Rpo4 is a subunit of the archaeal DNA-directed RNA polymerase, and this one comes from Methanomicrobiales. The site combines an extended stretch near its N-terminus, where a binder can pair strand to strand, with helices that present hydrophobic side chains among charged ones.

Target sequence: MKVKKIISEDMMTLPELREELIAIRENRSNGEEGEDTARSISYELRKSIDHADSLSKCSVETAKSLLAILGSMEKTKPEIACRIVNIMPKSRDEIRAIYAKERFTLLPEDLDQILDTLHKFE

Starting minibinder, 63 residues: GEVKIIKIPISEEEFDSFEDSLDGRPYLQYIDKDGNIVELSVEKRKEDGDPDYYVIIRIFRKN

Backbone model:
């Protein structure tokens, strides 16, 4: 019987998800259960890749650059940074909606800093 | 074994799309390049106000 222990929980953006799913698809199964396990679910994996691709608003390279810049901002936690990259908000109101459950106040300068950052990658 | 969890925050519309891809399964399961079992699922969490939606990836060491 296997005992499962959680060793980490991390956030990821949609462009990064797409990259990870493609990497899984490109791997050849040489493992214990053989190629058939990987091939038997390749259709659903392909659908998931198509969804991640169609829903991504930027390249994985852009997503990683944005995460680095957003993550340097005091009021932008990892989950919030990922939501910003996944949504690519275009207005102060869209940013406020992303922060709606946070317990601090966004100042106009905070909102503009985020928008200015996003505009550099449009 | 050990499990690593990755969460991808998504919208409700995106959740519905990924959930449809599961076709009634609780998760999709794959094997990565290192032989780990990888599970992909979706999750809805409601604590305060509107729900939050995620794609969840769980990575298990294959024994």
């Amino acid at each position: 019987m296997k005992v499962k222990k959680i060793i980490s929980e991390d956030m990821m953006t949609l462009p990064e998800l797409r990259e990870e799913l493609i990497a899984i698809r490109e791997n050849r199964s040489n493992g214990e259960e053989g190629e058939d396990t990987a091939r038997s679910i390749s259709y659903e994996l392909r659908k998931s890749i198509d969804h991640a691709d169609s829903l991504s608003k930027c390249s994985v390279e852009t997503a990683k650059s944005l995460l680095a810049i957003l993550g340097s901002m005091e009021k932008t936690k990892p989950e919030i940074a990922c939501r910003i990259v996944n949504i690519m908000p275009k207005s102060r109101d869209e940013i406020r909606a992303i922060y709606a459950k946070e317990r601090f106040t966004l100042l106009p300068e905070d909102l503009d800093q985020i928008l200015d950052t996003l505009h550099k990658f449009e | 074994g050990e499990v690593k969890i990755i969460k991808i925050p998504i919208s409700e519309e995106e959740f519905d799309s990924f959930e449809d891809s599961l076709d009634g399964r609780p998760y999709l399961q794959y094997i990565d390049k290192d032989g780990n079992i990888v599970e992909l699922s979706v999750e809805k969490r409601k604590e305060d106000g509107d729900p939050d939606y995620y794609v969840i990836i769980r990575i298990f060491r294959k024994n």

All structures here, and all verdicts on whether a swap helps binding, are computed rather than measured. Each step modifies the best design so far, called the parent.

## Step 1: I6K

In silico, the I6K variant's affinity improves over the starting design. I6, in the binder's first strand, rests against target M12. Lysine keeps that contact and adds a salt bridge to target D10, which probably explains the gain: its long stem can pack while its tip pairs with the acid. The swap is kept.

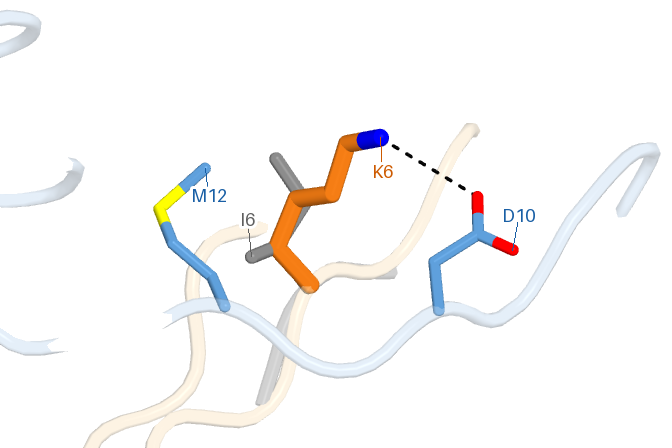
I6K beside target D10 and M12, with the old side chain gray, the new one orange and target residues blue. Dashes in these pictures mark polar contacts in a single prediction; the description keeps to bonds found in a majority of the models.

## Step 2: G1Y/I5K

The G1Y/I5K variant's predicted binding outperforms the parent's. Glycine offers only backbone hydrogen bonds at the binder's tip, whereas tyrosine also lies against target M1 and K2. In the first strand, K5 gives up contact with target I6 but still touches E9 and pairs with the backbone of S8 and D10. This step cannot separate the two swaps, and both carry forward.

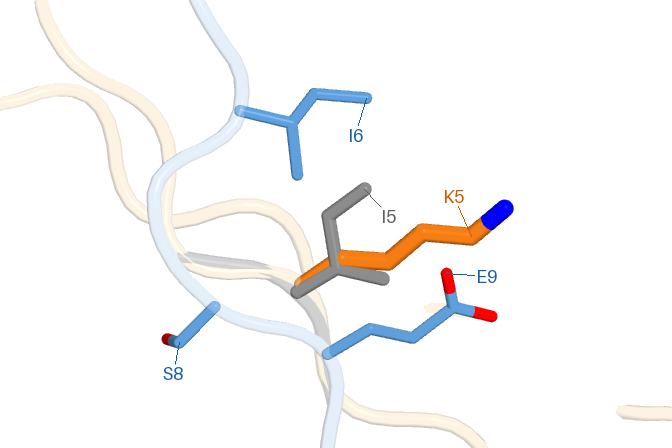
I5K with target I6, S8 and E9.

## Step 3: Y30F

If Y30F goes ahead, the parent is expected to be outperformed. In the binder's second strand, either ring sits against target I24, I41 and L45. The partners are unchanged, but all are hydrophobic, so shedding a polar hydroxyl plausibly suits them. F30 joins the parent.

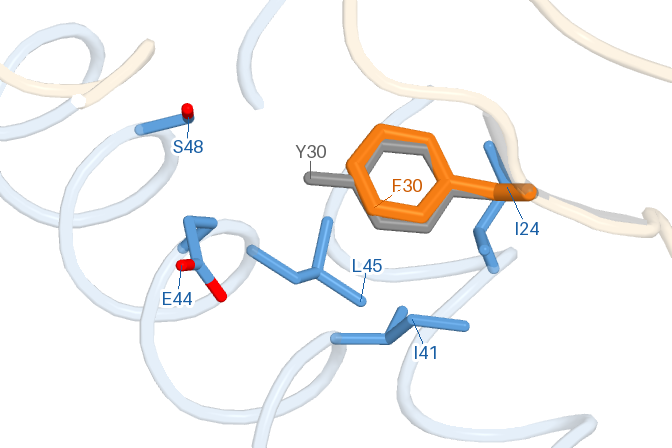
Y30F among target I24, I41, E44, L45 and S48.

## Step 4: K5I

K5I is likely a wash. Isoleucine regains contact with target I6 but loses a salt bridge that lysine makes with target E9 in this parent. The backbone hydrogen bonds survive either way and may matter more than the side chain. K5 stays.

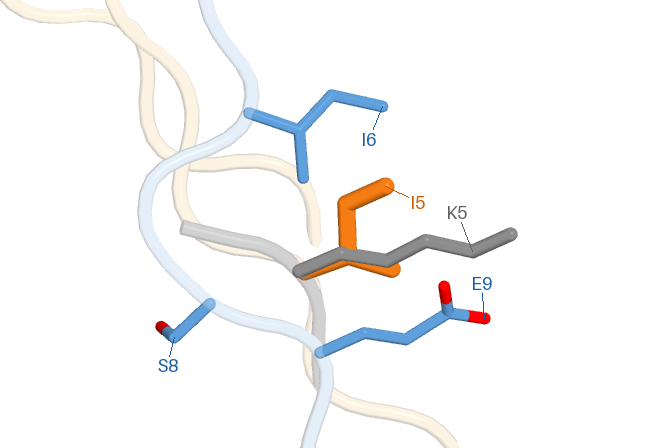
K5I next to target I6, S8 and E9.

## Step 5: Y1I

Y1I, at the binder's N-terminus, is predicted to disfavor binding. Tyrosine touches target M1 and bonds to the backbone of target K4 and K5, while isoleucine keeps only the K5 bond. Its branched shape may fit this end of the pairing poorly. The parent keeps Y1.

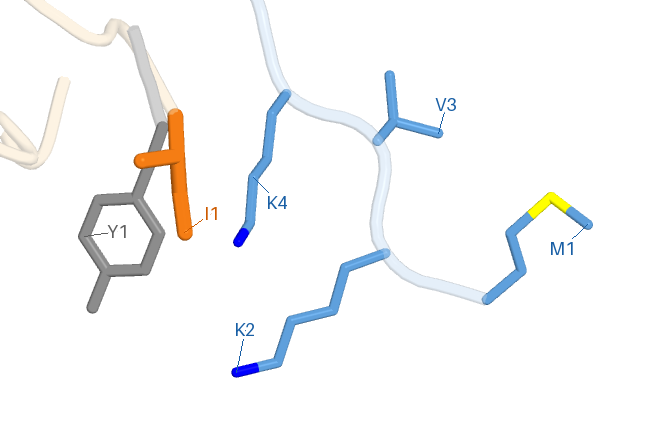
Y1I alongside target M1, K2, V3 and K4.

## Step 6: L28N

The L28N variant's computed affinity declines relative to the parent. Both residues reach target E44 from the second strand, though the polar amide may pack less well along the glutamate's carbon stem. Elsewhere, binder K7 loses a salt bridge to target E9, so the cause need not be local. L28 stays.

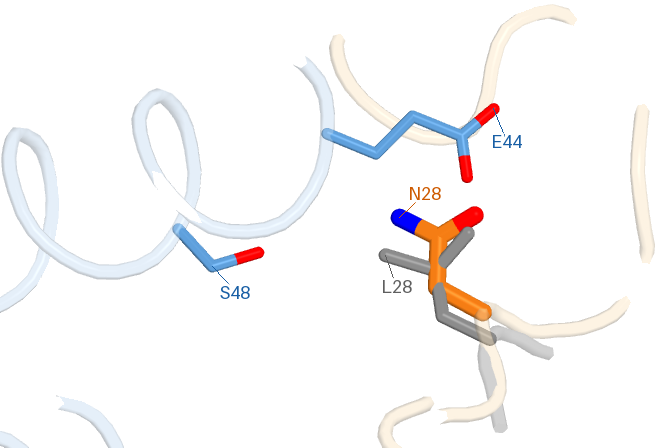
L28N near target E44 and S48.

## Step 7: K7V/D20T

The K7V/D20T variant's modelled binding underperforms the parent's. Valine preserves the first strand's backbone bonds and its contacts with target E9 and M11, but cannot form lysine's salt bridge to E9. In the binder's helix, D20 only grazes target K47, and threonine finds no lasting partner. The missing bridge is a reasonable suspect, though neither swap is tested alone. Both are dropped.

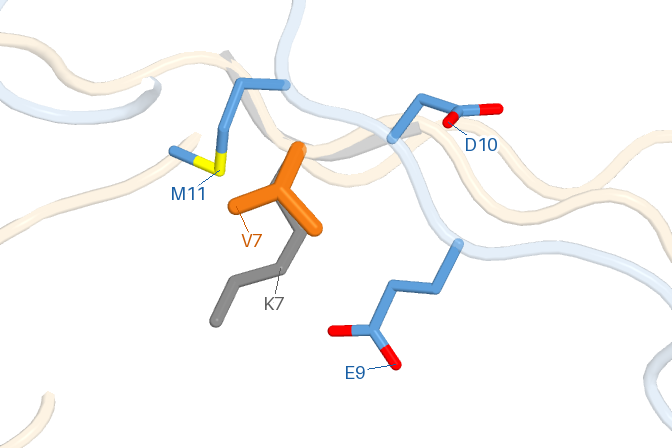
K7V with target E9, D10 and M11.

## Step 8: R61L

With R61L in place, the parent is predicted to be overtaken as a binder. The arginine, in a loop near the binder's C-terminus, has no stable contact with the target, and leucine merely brushes target I7. So faint a contact does not explain the gain. L61 carries forward.

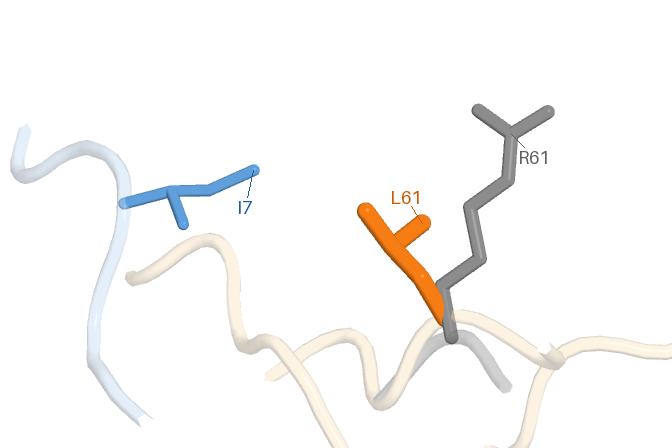
R61L near target I7.

## Step 9: Q29W

Q29W is likely a setback. The second-strand glutamine skims target M1 and I41, and tryptophan, for all its bulk, only skims I41. The contacts offer no clear reason for the decline, and Q29 stays.

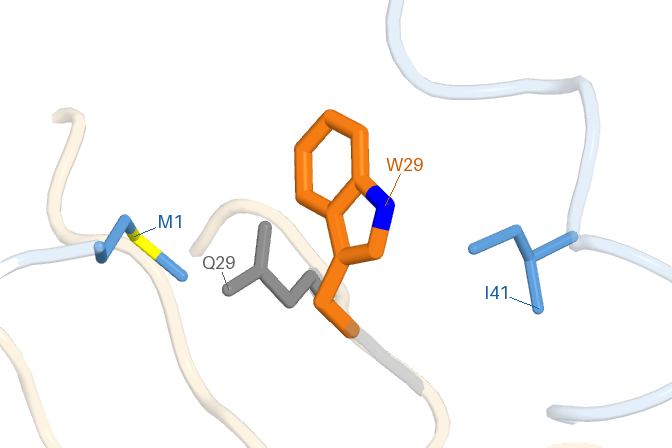
Q29W with target M1 and I41.

## Step 10: S21L

S21L, within the binder's helix, favors binding in the model. Serine makes a hydrogen bond to target H51. Leucine trades it for packing across target K47, S48 and H51, while binder S17 now hydrogen-bonds to the histidine through its side chain. Covering more of the target helix probably accounts for the gain, and the swap is kept.

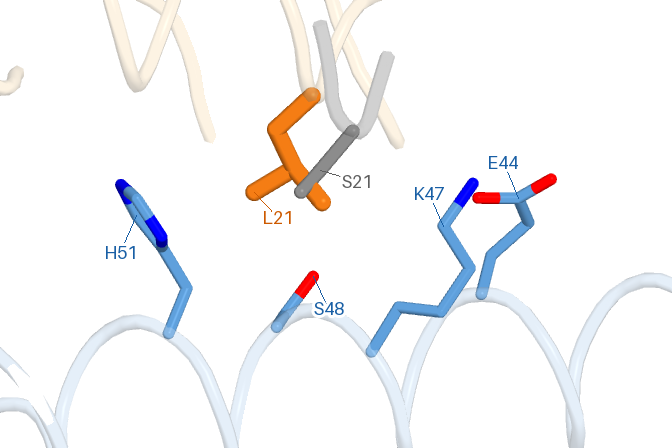
S21L facing target E44, K47, S48 and H51.

## Step 11: R25K

In silico, the R25K variant's affinity is on par with the parent's. From this binder loop, either residue forms a salt bridge to target E44, so the two positive side chains seem interchangeable. R25 remains.

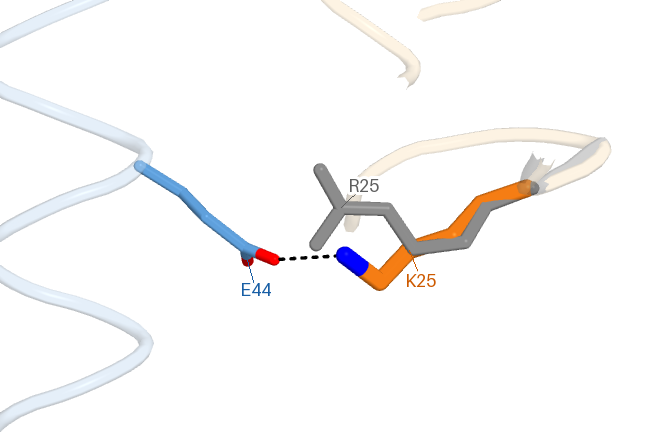
R25K opposite target E44.

## Step 12: R25N/D52N

The R25N/D52N variant's predicted binding parallels the parent's. Binder N25 loses the salt bridge to target E44 and hardly reaches it. In the fourth strand, N52 replaces bridges to target R83 and K101 with a hydrogen bond to K101, but also removes a negative charge close to target E79. That relief may offset the losses, or these bridges may be worth little. Neither swap is kept.

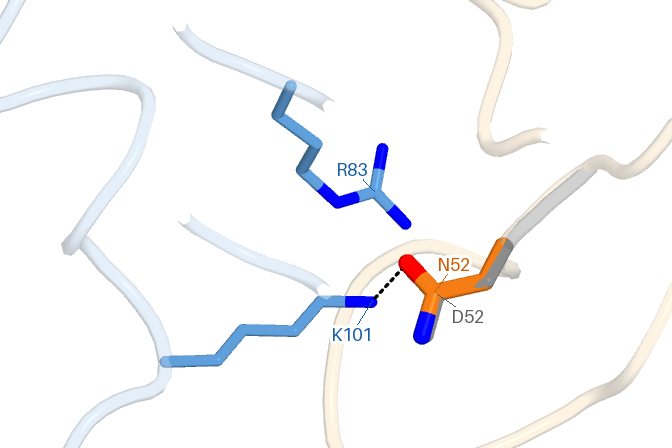
D52N with target R83 and K101.

## Step 13: D48T

If D48T goes ahead, the parent is expected to be matched. This binder loop lies at the fringe of the interface, where both aspartate and threonine make only glancing contact with target K101. There seems little to gain or lose, and D48 stays.

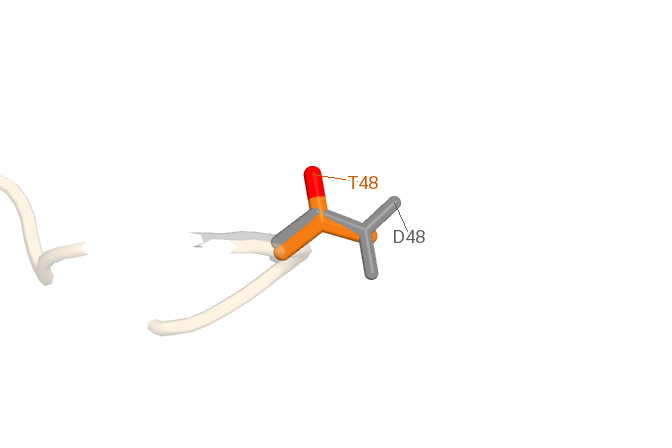
D48T, with no target residue close enough to draw.

## Step 14: Y1G

Y1G is likely a wash. Glycine loses the contact with target M1 and the backbone bonds to target K2 and K4, retaining the one to K5. Isoleucine kept that same bond in step 5 yet fell behind its parent, which suggests its own shape mattered more than the missing ring. Y1 is retained, although it appears dispensable here.

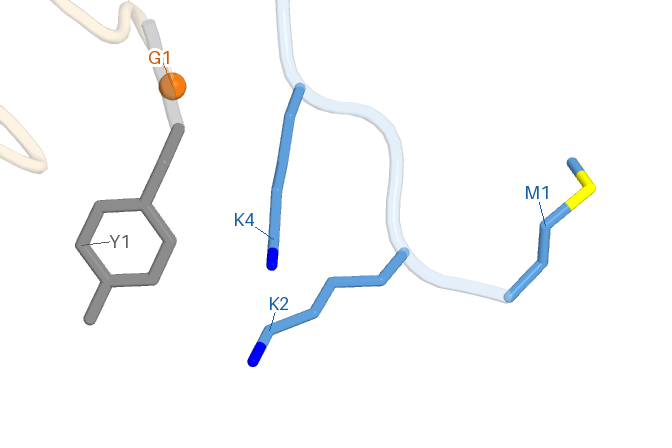
Y1G beside target M1, K2 and K4.

## Step 15: K5I

K5I, tried in the first strand of the updated parent, has a neutral influence on predicted binding. Isoleucine again adds contact with target I6 and preserves the backbone pairing, while binder K7 loses its bridge to target E9. K5 stays. Undoing either half of step 2 alone makes little difference, so neither swap can claim that gain.

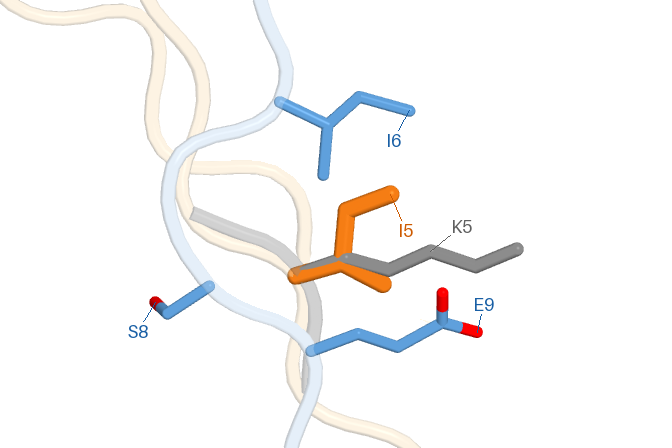
K5I against target I6, S8 and E9.

## Step 16: L21H

Computed affinity declines with L21H. Histidine in the binder's helix still touches target K47 and S48 and adds a hydrogen bond to S48, but it loses target H51. Nearby, binder F18 comes away from target L14 and L17. As with serine here, a hydrogen bond seems a poor substitute for leucine's nonpolar packing. Leucine stays.

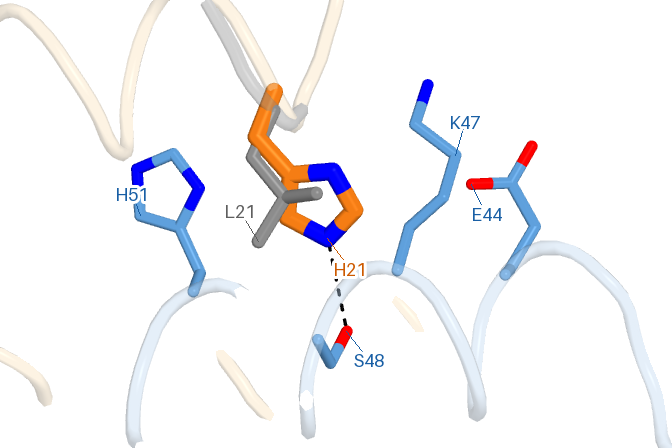
L21H with target E44, K47, S48 and H51.

## Step 17: F18H/D52N

The F18H/D52N variant's modelled binding falls far below the parent's. From the binder's helix, F18 reaches target L14, L17, H51 and L55. The more polar histidine touches and hydrogen-bonds to H51 but abandons the leucines. Binder N52 again trades its salt bridges for a hydrogen bond to target K101.

Because D52N was tolerated alongside R25N, the lost hydrophobic packing is the likelier cause, though F18H is not tested alone. Both swaps are dropped.

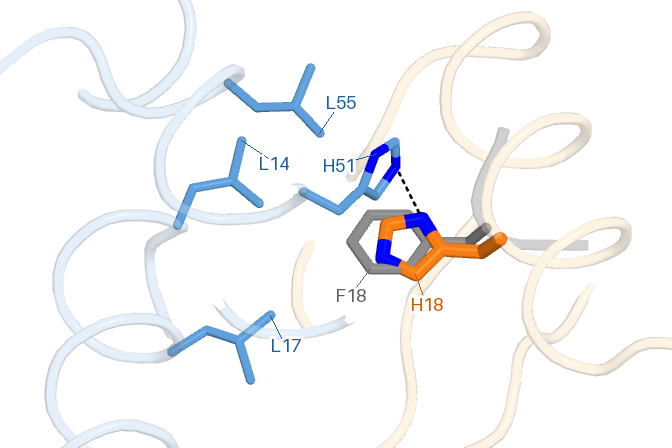
F18H among target L14, L17, H51 and L55.

## Step 18: F30M

If F30M goes ahead, the parent is predicted to be the better binder by far. The second-strand ring now spans target L21, I24, I41, E44 and L45, whereas methionine holds only L21 and I24. Binder I10 and F18 also lose touch with target L14. Methionine is hydrophobic too, so this patch apparently needs the breadth and rigidity of a ring. F30 stays.

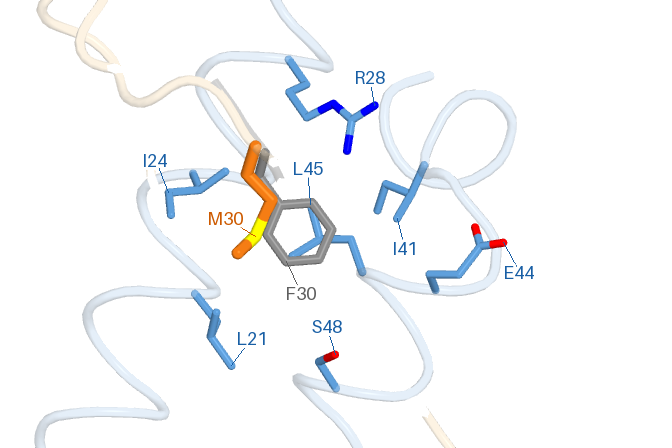
F30M amid target L21, I24, R28, I41, E44, L45 and S48.

## Step 19: Q29Y

Q29Y is likely a wash. Like tryptophan at this second-strand position, tyrosine only grazes target I41 and loses glutamine's faint contact with target M1. Neither ring gains real packing, and the contacts leave it unclear why only tyrosine is tolerated. The parent is unchanged.

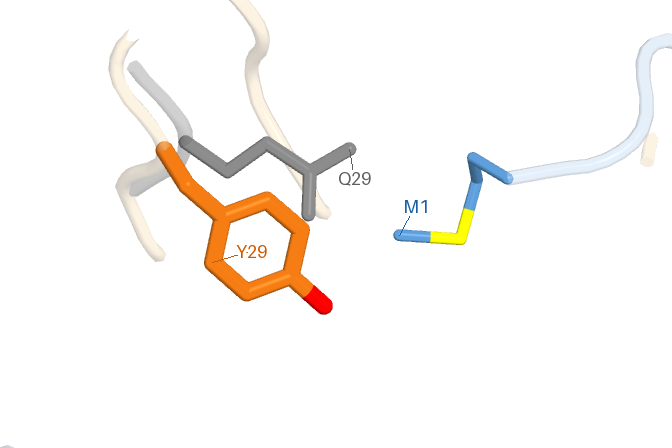
Q29Y near target M1.

## What this target wants

The best design overall is the one from step 10. It carries G1Y/I5K/I6K/S21L/Y30F/R61L and is predicted to bind far better than the start, with a confidently modelled interface.

Final sequence: YEVKKKKIPISEEEFDSFEDLLDGRPYLQFIDKDGNIVELSVEKRKEDGDPDYYVIIRIFLKN

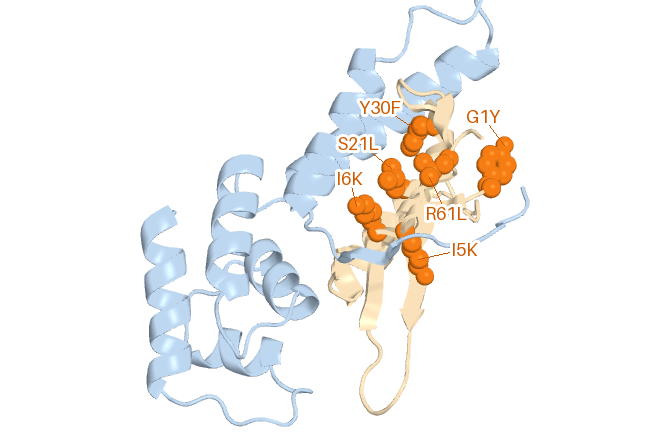
The final complex, with the target pale blue, the binder pale orange and side chains that differ from the start as orange spheres.

The predictions favor a binder that combines strand pairing with broad hydrophobic packing. Binder positions 3, 5 and 7 make backbone hydrogen bonds along the target's N-terminal stretch. Lysine suits position 6, where it meets target D10, and may help at position 7, opposite target E9. Position 5 accepts lysine or isoleucine.

Against the helices, the models favor phenylalanine at binder position 30, over target I24, I41 and L45, and at position 18, against target L14, L17 and L55. The largest predicted losses come in variants that replace these residues. Leucine is preferred at binder positions 21 and 28, and also at 61, for reasons the contacts leave open. Charges at binder positions 25, 48 and 52 look more negotiable.

The predictions argue against methionine at binder position 30, isoleucine at 1 and tryptophan at 29. They also discourage polar replacements at 18, 21 and 28, even those that bring a new hydrogen bond.